# Side-chain swaps in a minibinder against a putative arsenate reductase

The target is a putative arsenate reductase from Cystobacterineae.

Target sequence: MNTVIFACTHNAGRSQIAAAFFNLLADPAKARAISAGTQPAERLHPEVLATMKEMGVDLGDAKPQRLTPELARSAQILVTLGGLPDAPTVADQKREDWPMEDTVGKSAADVEKIRDTTAAMVSDFVNRHGWERPA

Starting binder sequence: SAEQIRVAANLLRIVREAPSPEEGKEEILAVLEANMSPNEGVYRRLIERLRAAGAGDLRRVLRDVAREDDDPDVEPFRKMFRR

Co-folded model of the target and the binder:
Amino acid sequence: MNTVIFACTHNAGRSQIAAAFFNLLADPAKARAISAGTQPAERLHPEVLATMKEMGVDLGDAKPQRLTPELARSAQILVTLGGLPDAPTVADQKREDWPMEDTVGKSAADVEKIRDTTAAMVSDFVNRHGWERPA
Amino acid sequence: SAEQIRVAANLLRIVREAPSPEEGKEEILAVLEANMSPNEGVYRRLIERLRAAGAGDLRRVLRDVAREDDDPDVEPFRKMFRR
């Protein structure tokens, strides 16, 4: 079983969206995702909850969590969304950074665009690692 | 459904990353054909409409095809491609 962490600063938007799509797309026998932030917010952004609910994905019970060194070490791959210079350093861990705008202060249409871009990037990531669900 | 969301996300990947509209269209058709059960009726209509459409702007073609189908099973596609 492989564990992927998606991380951003607040764990209230981008990383929550990415982890949700990952767990929908990936074969749970092969990989799973969690998400975290270096400065976690109190709760998910309301506009993120709304746009994901429109897709049929309920994140109402999701809570931001801190990307501690212990949590970072639990993952085979750390994916940072829009850069994360304060992420803990873990020896021999694979890392990727996905350039991505923050969801804070964006219109509903722009949050939708961020959601859809994230879904496409997660689909590519799952495909590149061979973690797709069986047909 | 979760399956419909997965298919829609894969189509978004293809639209974003395909080397040409023609190659993207072929890959989209292959994904839809591979995922026909249990939503066979919905995907069959999408496949037929895509084959009839040109290979121009894939995002616009998918949006137009999904918009014209009022089946509730098309809803995730409509939402992901409505813009």

However plausible, the structures and binding effects described here are computed predictions, not measurements.

## I5M, K79R and M80L

This candidate is predicted to be a far worse binder than the starting design, which remains the incumbent. Originally, binder Ile5 and Met80 rest against target Phe21, with Met80 also reaching target Met55, while binder Lys79 hydrogen-bonds to the backbone of target Glu54. The candidate cannot be placed reliably. These conservative swaps may disturb a shape-sensitive patch, but their effects cannot be separated.

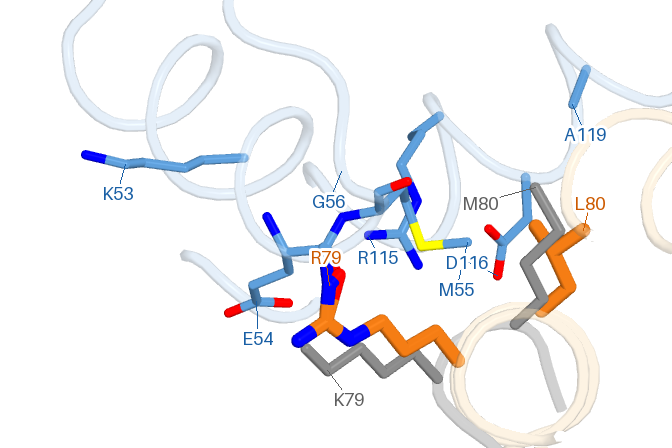
K79R and M80L near target Glu54, Met55 and Asp116, with old side chains gray, new ones orange and target residues blue. The close-ups each come from a single predicted structure, whose polar contacts are dashed; the text goes by what most predictions agree on, which may be fewer bonds.

## R6M and R83Y

Under R6M and R83Y, modelled binding is far worse. Binder Arg6 normally hydrogen-bonds to the backbone of target Leu24 and lies against target Leu24, Leu25 and Arg133, while binder Arg83 forms a salt bridge with target Glu112. No dependable pose emerges, perhaps because methionine cannot donate that hydrogen bond and tyrosine lacks the charge.

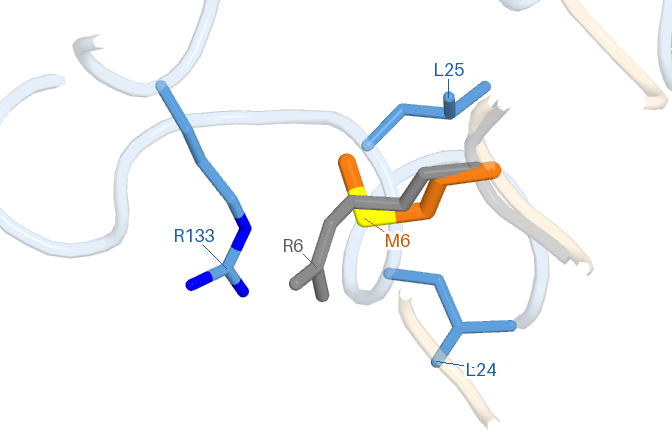
R6M, overlaid on the earlier design's pose, beside target Leu24, Leu25 and Arg133.

## L12I, R13A and R59K

Given these swaps, predicted binding drops steeply. In the incumbent, binder Leu12 sits against target Asp116 and Ala120, binder Arg13 hydrogen-bonds to target Ser123, and binder Arg59 only grazes target Asp116. The candidate's placement is uncertain. Removing the long, polar Arg13 side chain is one plausible cause, though it is not tested alone.

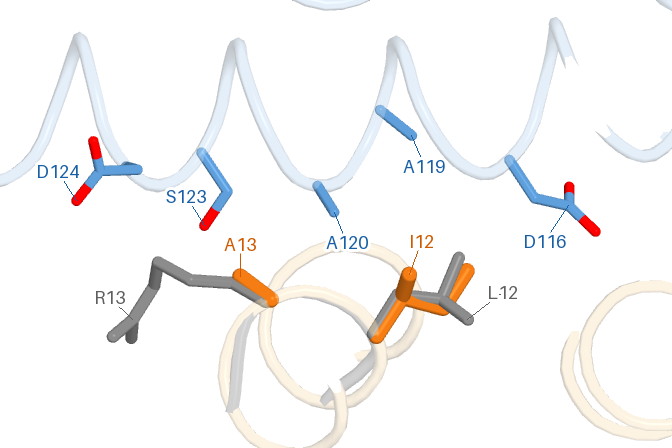
R13A and L12I, overlaid on the earlier design's pose, near target Asp116, Ala120, Ser123 and Asp124.

## L12N, E17H and K79N

Computed engagement of the target wanes in this candidate. Binder Asn12 trades leucine's packing for a hydrogen bond to the backbone of target Asp116, and binder His17 only brushes target Ala120. Binder Asn79 touches target Glu54 and Met55 without lysine's hydrogen bond, while binder Met80 leaves target Phe21. The new contacts apparently do not repay those lost.

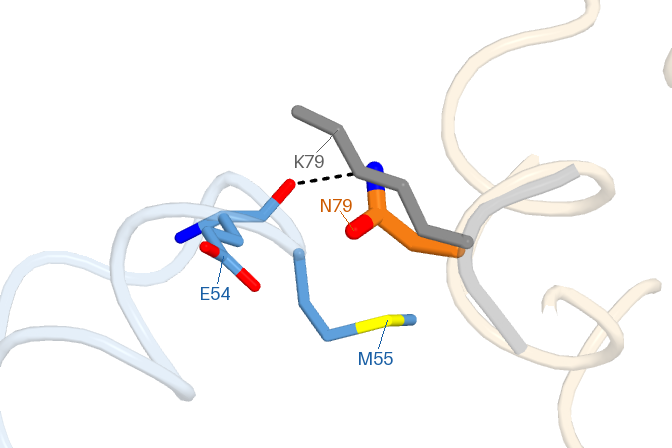
K79N beside target Glu54 and Met55.

## I5M, R59V and R82L

With these swaps, the binder is expected to hold the target far less firmly. No reliable complex is obtained. Leucine cannot reproduce the salt bridges from binder Arg82 to target Glu54 and Glu112, which may explain the decline. I5M has now appeared in two poor candidates, so it is also suspect.

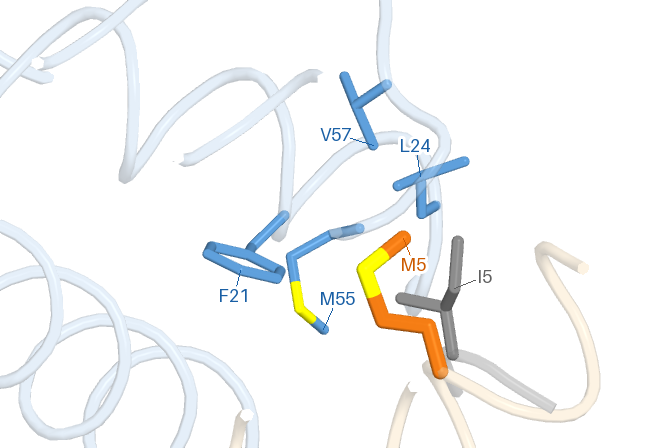
I5M among target Phe21, Leu24, Met55 and Val57.

## R6D

Predicted binding by the R6D candidate trails that of the incumbent by a wide margin. Binder Asp6 still touches target Leu25 but loses the hydrogen bond to target Leu24 and the packing on target Leu24 and Arg133. Although an acid removes the like-charge pairing with Arg133, arginine's reach and ability to donate a hydrogen bond seem to matter more.

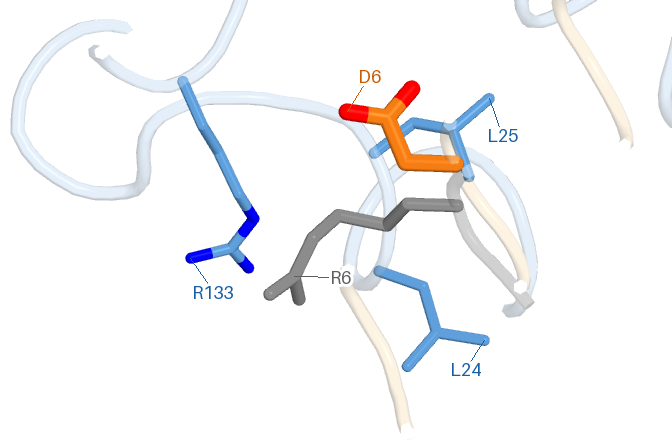
R6D beside target Leu24, Leu25 and Arg133.

## N10R, A34R and E75R

This candidate is modelled as a far worse binder than the incumbent. Binder Asn10 hydrogen-bonds to target Ser123, whereas its replacement only skims target Ser123, Glu132 and Arg133. Binder Arg13 and Lys79 also lose their hydrogen bonds. Binder positions 34 and 75 make no steady contact before or after, which points toward N10R, although the added positive charge could contribute.

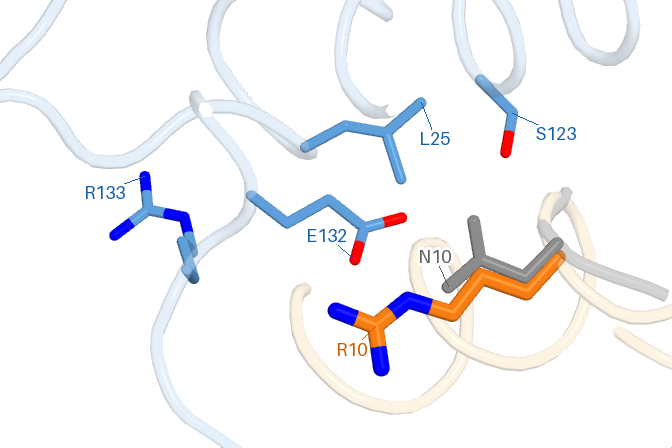
N10R near target Leu25, Ser123, Glu132 and Arg133.

## N35Y

Under N35Y, predicted binding is far better, and this candidate becomes the incumbent. Binder Asn35, in helix 2, has no lasting target contact, but tyrosine settles against target Ala135. Its larger ring probably spans a gap that asparagine cannot. Elsewhere, binder Ile5 gains contact with target Leu24, and binder Met80 with target Asp116.

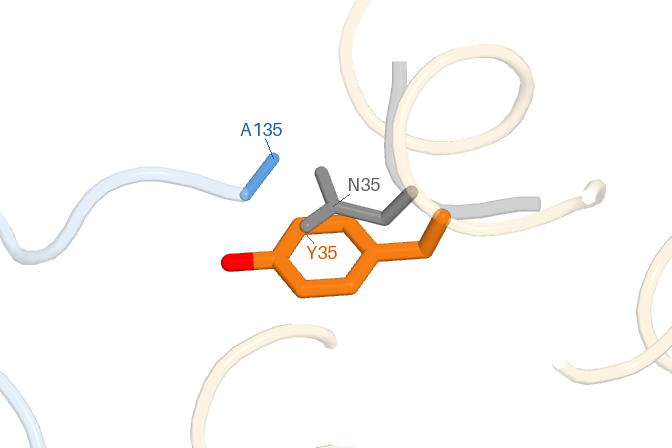
N35Y beside target Ala135.

## A8G, P38Q and P76I

Given these swaps, computed binding rises, and all three join N35Y in the incumbent. Binder Gln38 adds a hydrogen bond to the backbone of target Ala135. Binder Ile76 rests on target Met55, which proline only grazed, while binder position 8 remains without steady contact. Either new interaction could explain the gain, which comes even though binder Met80 leaves target Phe21 and Asp116.

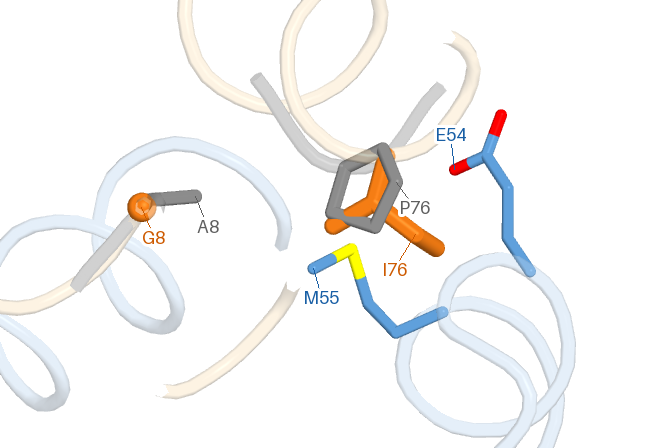
P76I and A8G, shown with target Glu54 and Met55.

## R16Y and R82N

Modelled engagement wanes sharply with R16Y and R82N. Binder Tyr16 exchanges arginine's contact with target Met121 for packing on target Thr117 and Ala120 and a hydrogen bond to Thr117. Binder Asn82 loses both salt bridges and makes no steady contact. This second poor result without Arg82 suggests that its charge matters, though neither candidate isolates it.

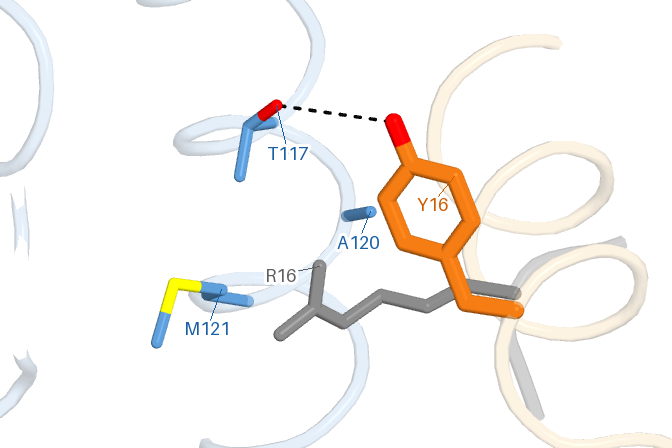
R16Y near target Thr117, Ala120 and Met121.

## A9L

With A9L, the binder is predicted to hold the target far less firmly. Binder Ala9 fits against target Leu25 and Ala119. Leucine reaches target Phe21, but binder Ile5 loses target Phe21 and Leu24, and binder Leu12 loses target Ala120. The extra bulk appears to displace its neighbors on helix 1.

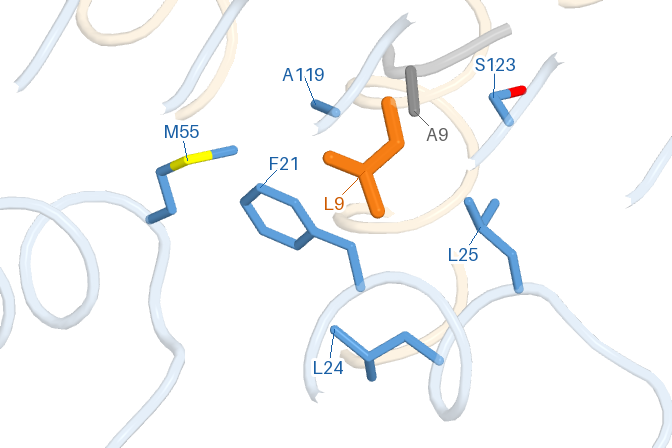
A9L among target Phe21, Leu24, Leu25 and Ala119.

## A34G

Computed binding by the A34G candidate resembles that of the incumbent, which is retained. Alanine and glycine at binder position 34 both merely brush target Ala135, so the methyl group probably contributes little.

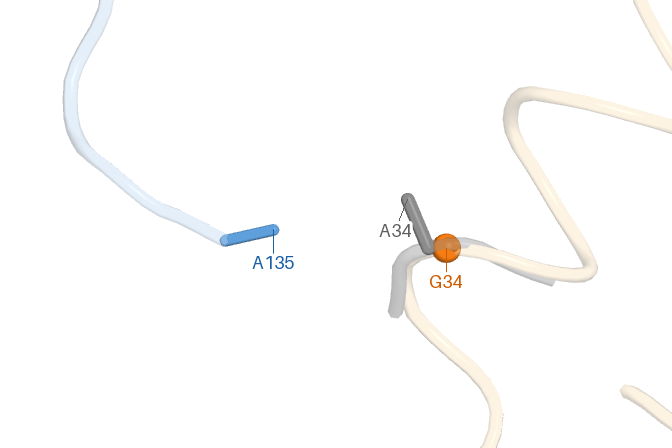
A34G beside target Ala135.

## A34V and I76E

This candidate is expected to be a far worse binder than the incumbent. Binder Glu76 only skims target Met55 and Gly56, placing a charge where isoleucine supplied nonpolar packing. Binder Val34 makes no steady contact, and neighboring Tyr35 loses target Ala135. Disruption at either site could account for the result.

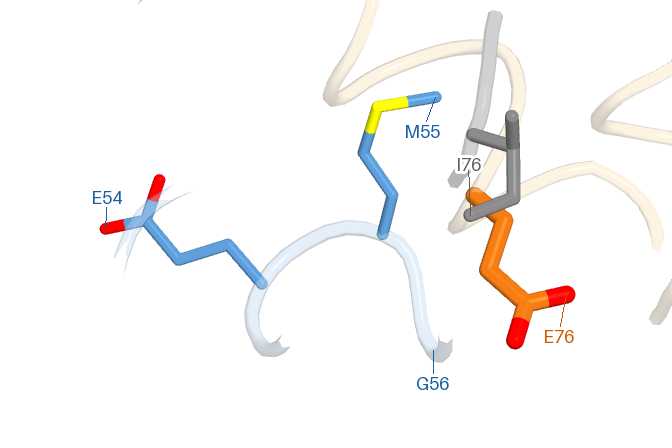
I76E near target Glu54, Met55 and Gly56.

## L12F, A34S and K79R

Under these swaps, predicted binding is far worse. Binder Phe12 still lies against target Asp116 and Ala120, binder Ser34 still grazes target Ala135, and binder Arg79 keeps the hydrogen bond to target Glu54. The contacts do not explain the decline.

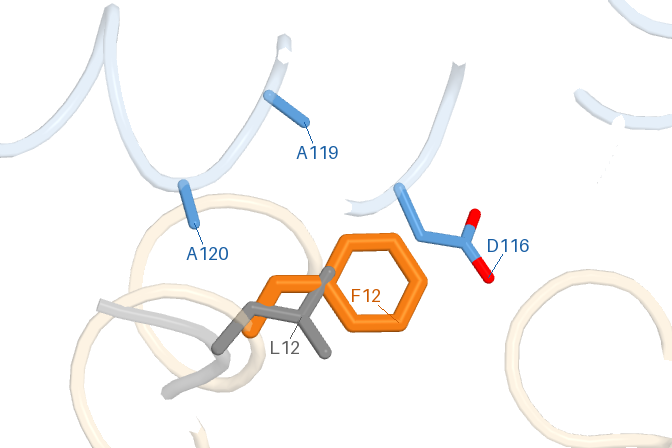
L12F near target Asp116, Ala119 and Ala120.

## Y35W

Given Y35W, modelled binding drops. Binder Trp35 fails to maintain tyrosine's contact with target Ala135. Since both the smaller asparagine and the larger tryptophan do worse, the benefit seems to depend on tyrosine's particular fit more than on bulk.

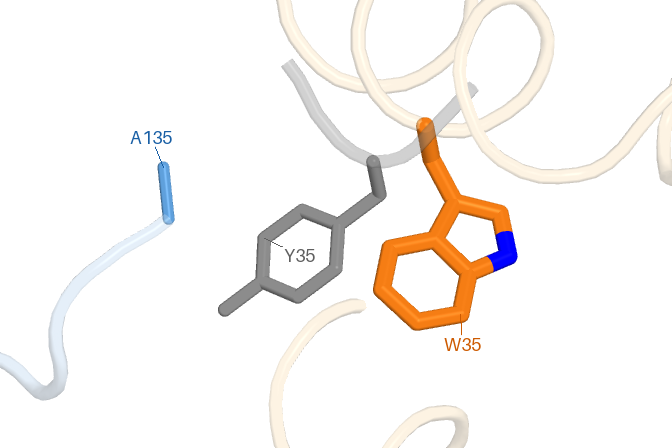
Y35W beside target Ala135.

## N10H, M80W and R83H

Predicted engagement wanes in this candidate. Binder His10 preserves the hydrogen bond to target Ser123, and binder Trp80 extends beyond target Met55 to target Phe21, Asp116 and Ala119. Binder His83, however, replaces the salt bridge to target Glu112 with a hydrogen bond and leaves target Lys113. The lost charge may outweigh the broader packing, or tryptophan may itself fit poorly.

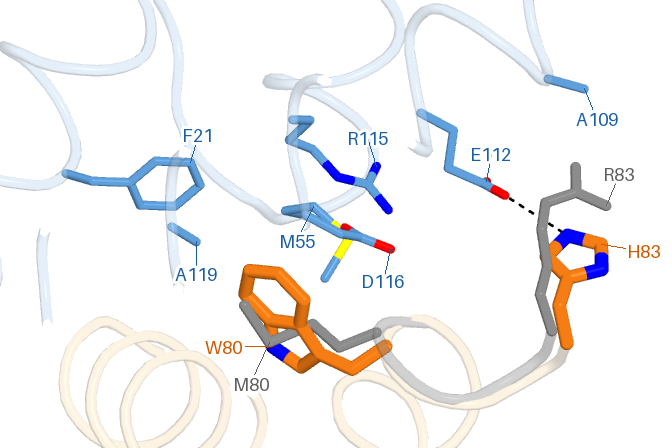
M80W and R83H near target Phe21, Met55, Glu112 and Asp116.

## E17N and F77L

With E17N and F77L, the binder is predicted to hold the target more firmly, and both swaps are kept. Binder Glu17 sits close to the likewise negative target Asp124, whereas neutral asparagine hydrogen-bonds to it. Binder position 77 has no steady target contact either way. Replacing repulsion with a hydrogen bond is the likelier explanation, although an indirect effect of F77L remains possible.

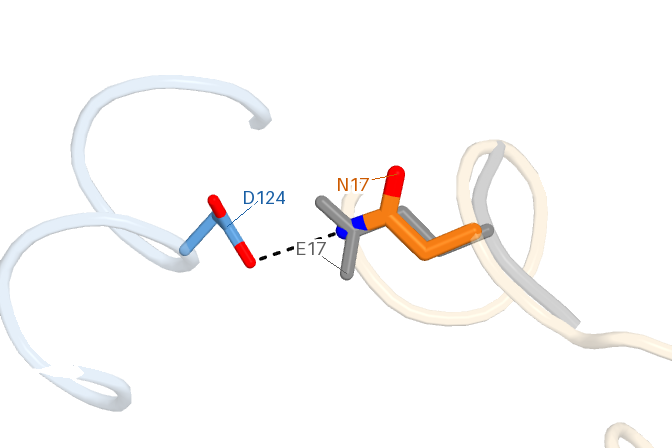
E17N beside target Asp124.

## N35Y, A8G, P38Q, P76I, E17N and F77L combined

The last incumbent carries these six swaps and is the best design of the series. Its interface is modelled with confidence, and its predicted binding is far better than that of the start.

Final binder sequence: SAEQIRVGANLLRIVRNAPSPEEGKEEILAVLEAYMSQNEGVYRRLIERLRAAGAGDLRRVLRDVAREDDDPDVEILRKMFRR

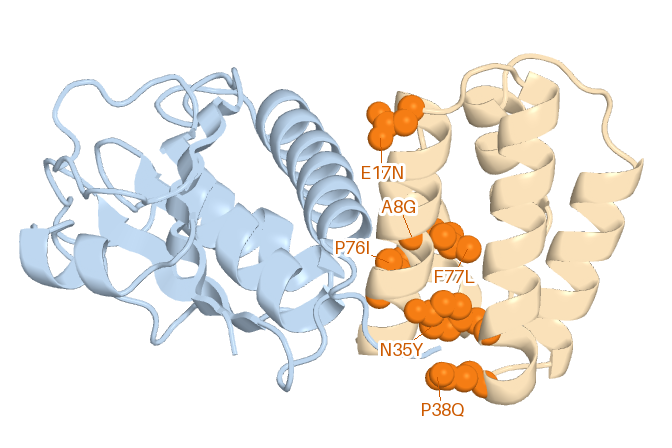
The final complex, with the target pale blue, the binder pale orange and side chains that differ from the start as orange spheres.

## What the target asks of a binder

Along binder helix 1, the predictions favor Ile5 against target Phe21, Leu24 and Met55, a small Ala9 against target Leu25 and Ala119, and Leu12 against target Asp116 and Ala120. They also favor hydrogen-bonding side chains around this core: binder Arg6 to the backbone of target Leu24, binder Asn10 and Arg13 to target Ser123, and a neutral binder Asn17 to target Asp124.

Elsewhere they favor binder Tyr35 against target Ala135, nonpolar binder Ile76 and Met80 on target Met55, and binder Lys79 at the backbone of target Glu54. The binder's terminal Arg82 and Arg83 supply positive charge for target Glu112, with Arg82 also bridging to target Glu54.

Single swaps argue most directly against aspartate at binder position 6, leucine's bulk at 9, and asparagine or tryptophan at 35. Combined swaps argue, less certainly, against an acid at 76 and against removing the terminal arginines. Added contacts alone do not ensure better predicted binding, particularly when they displace existing ones.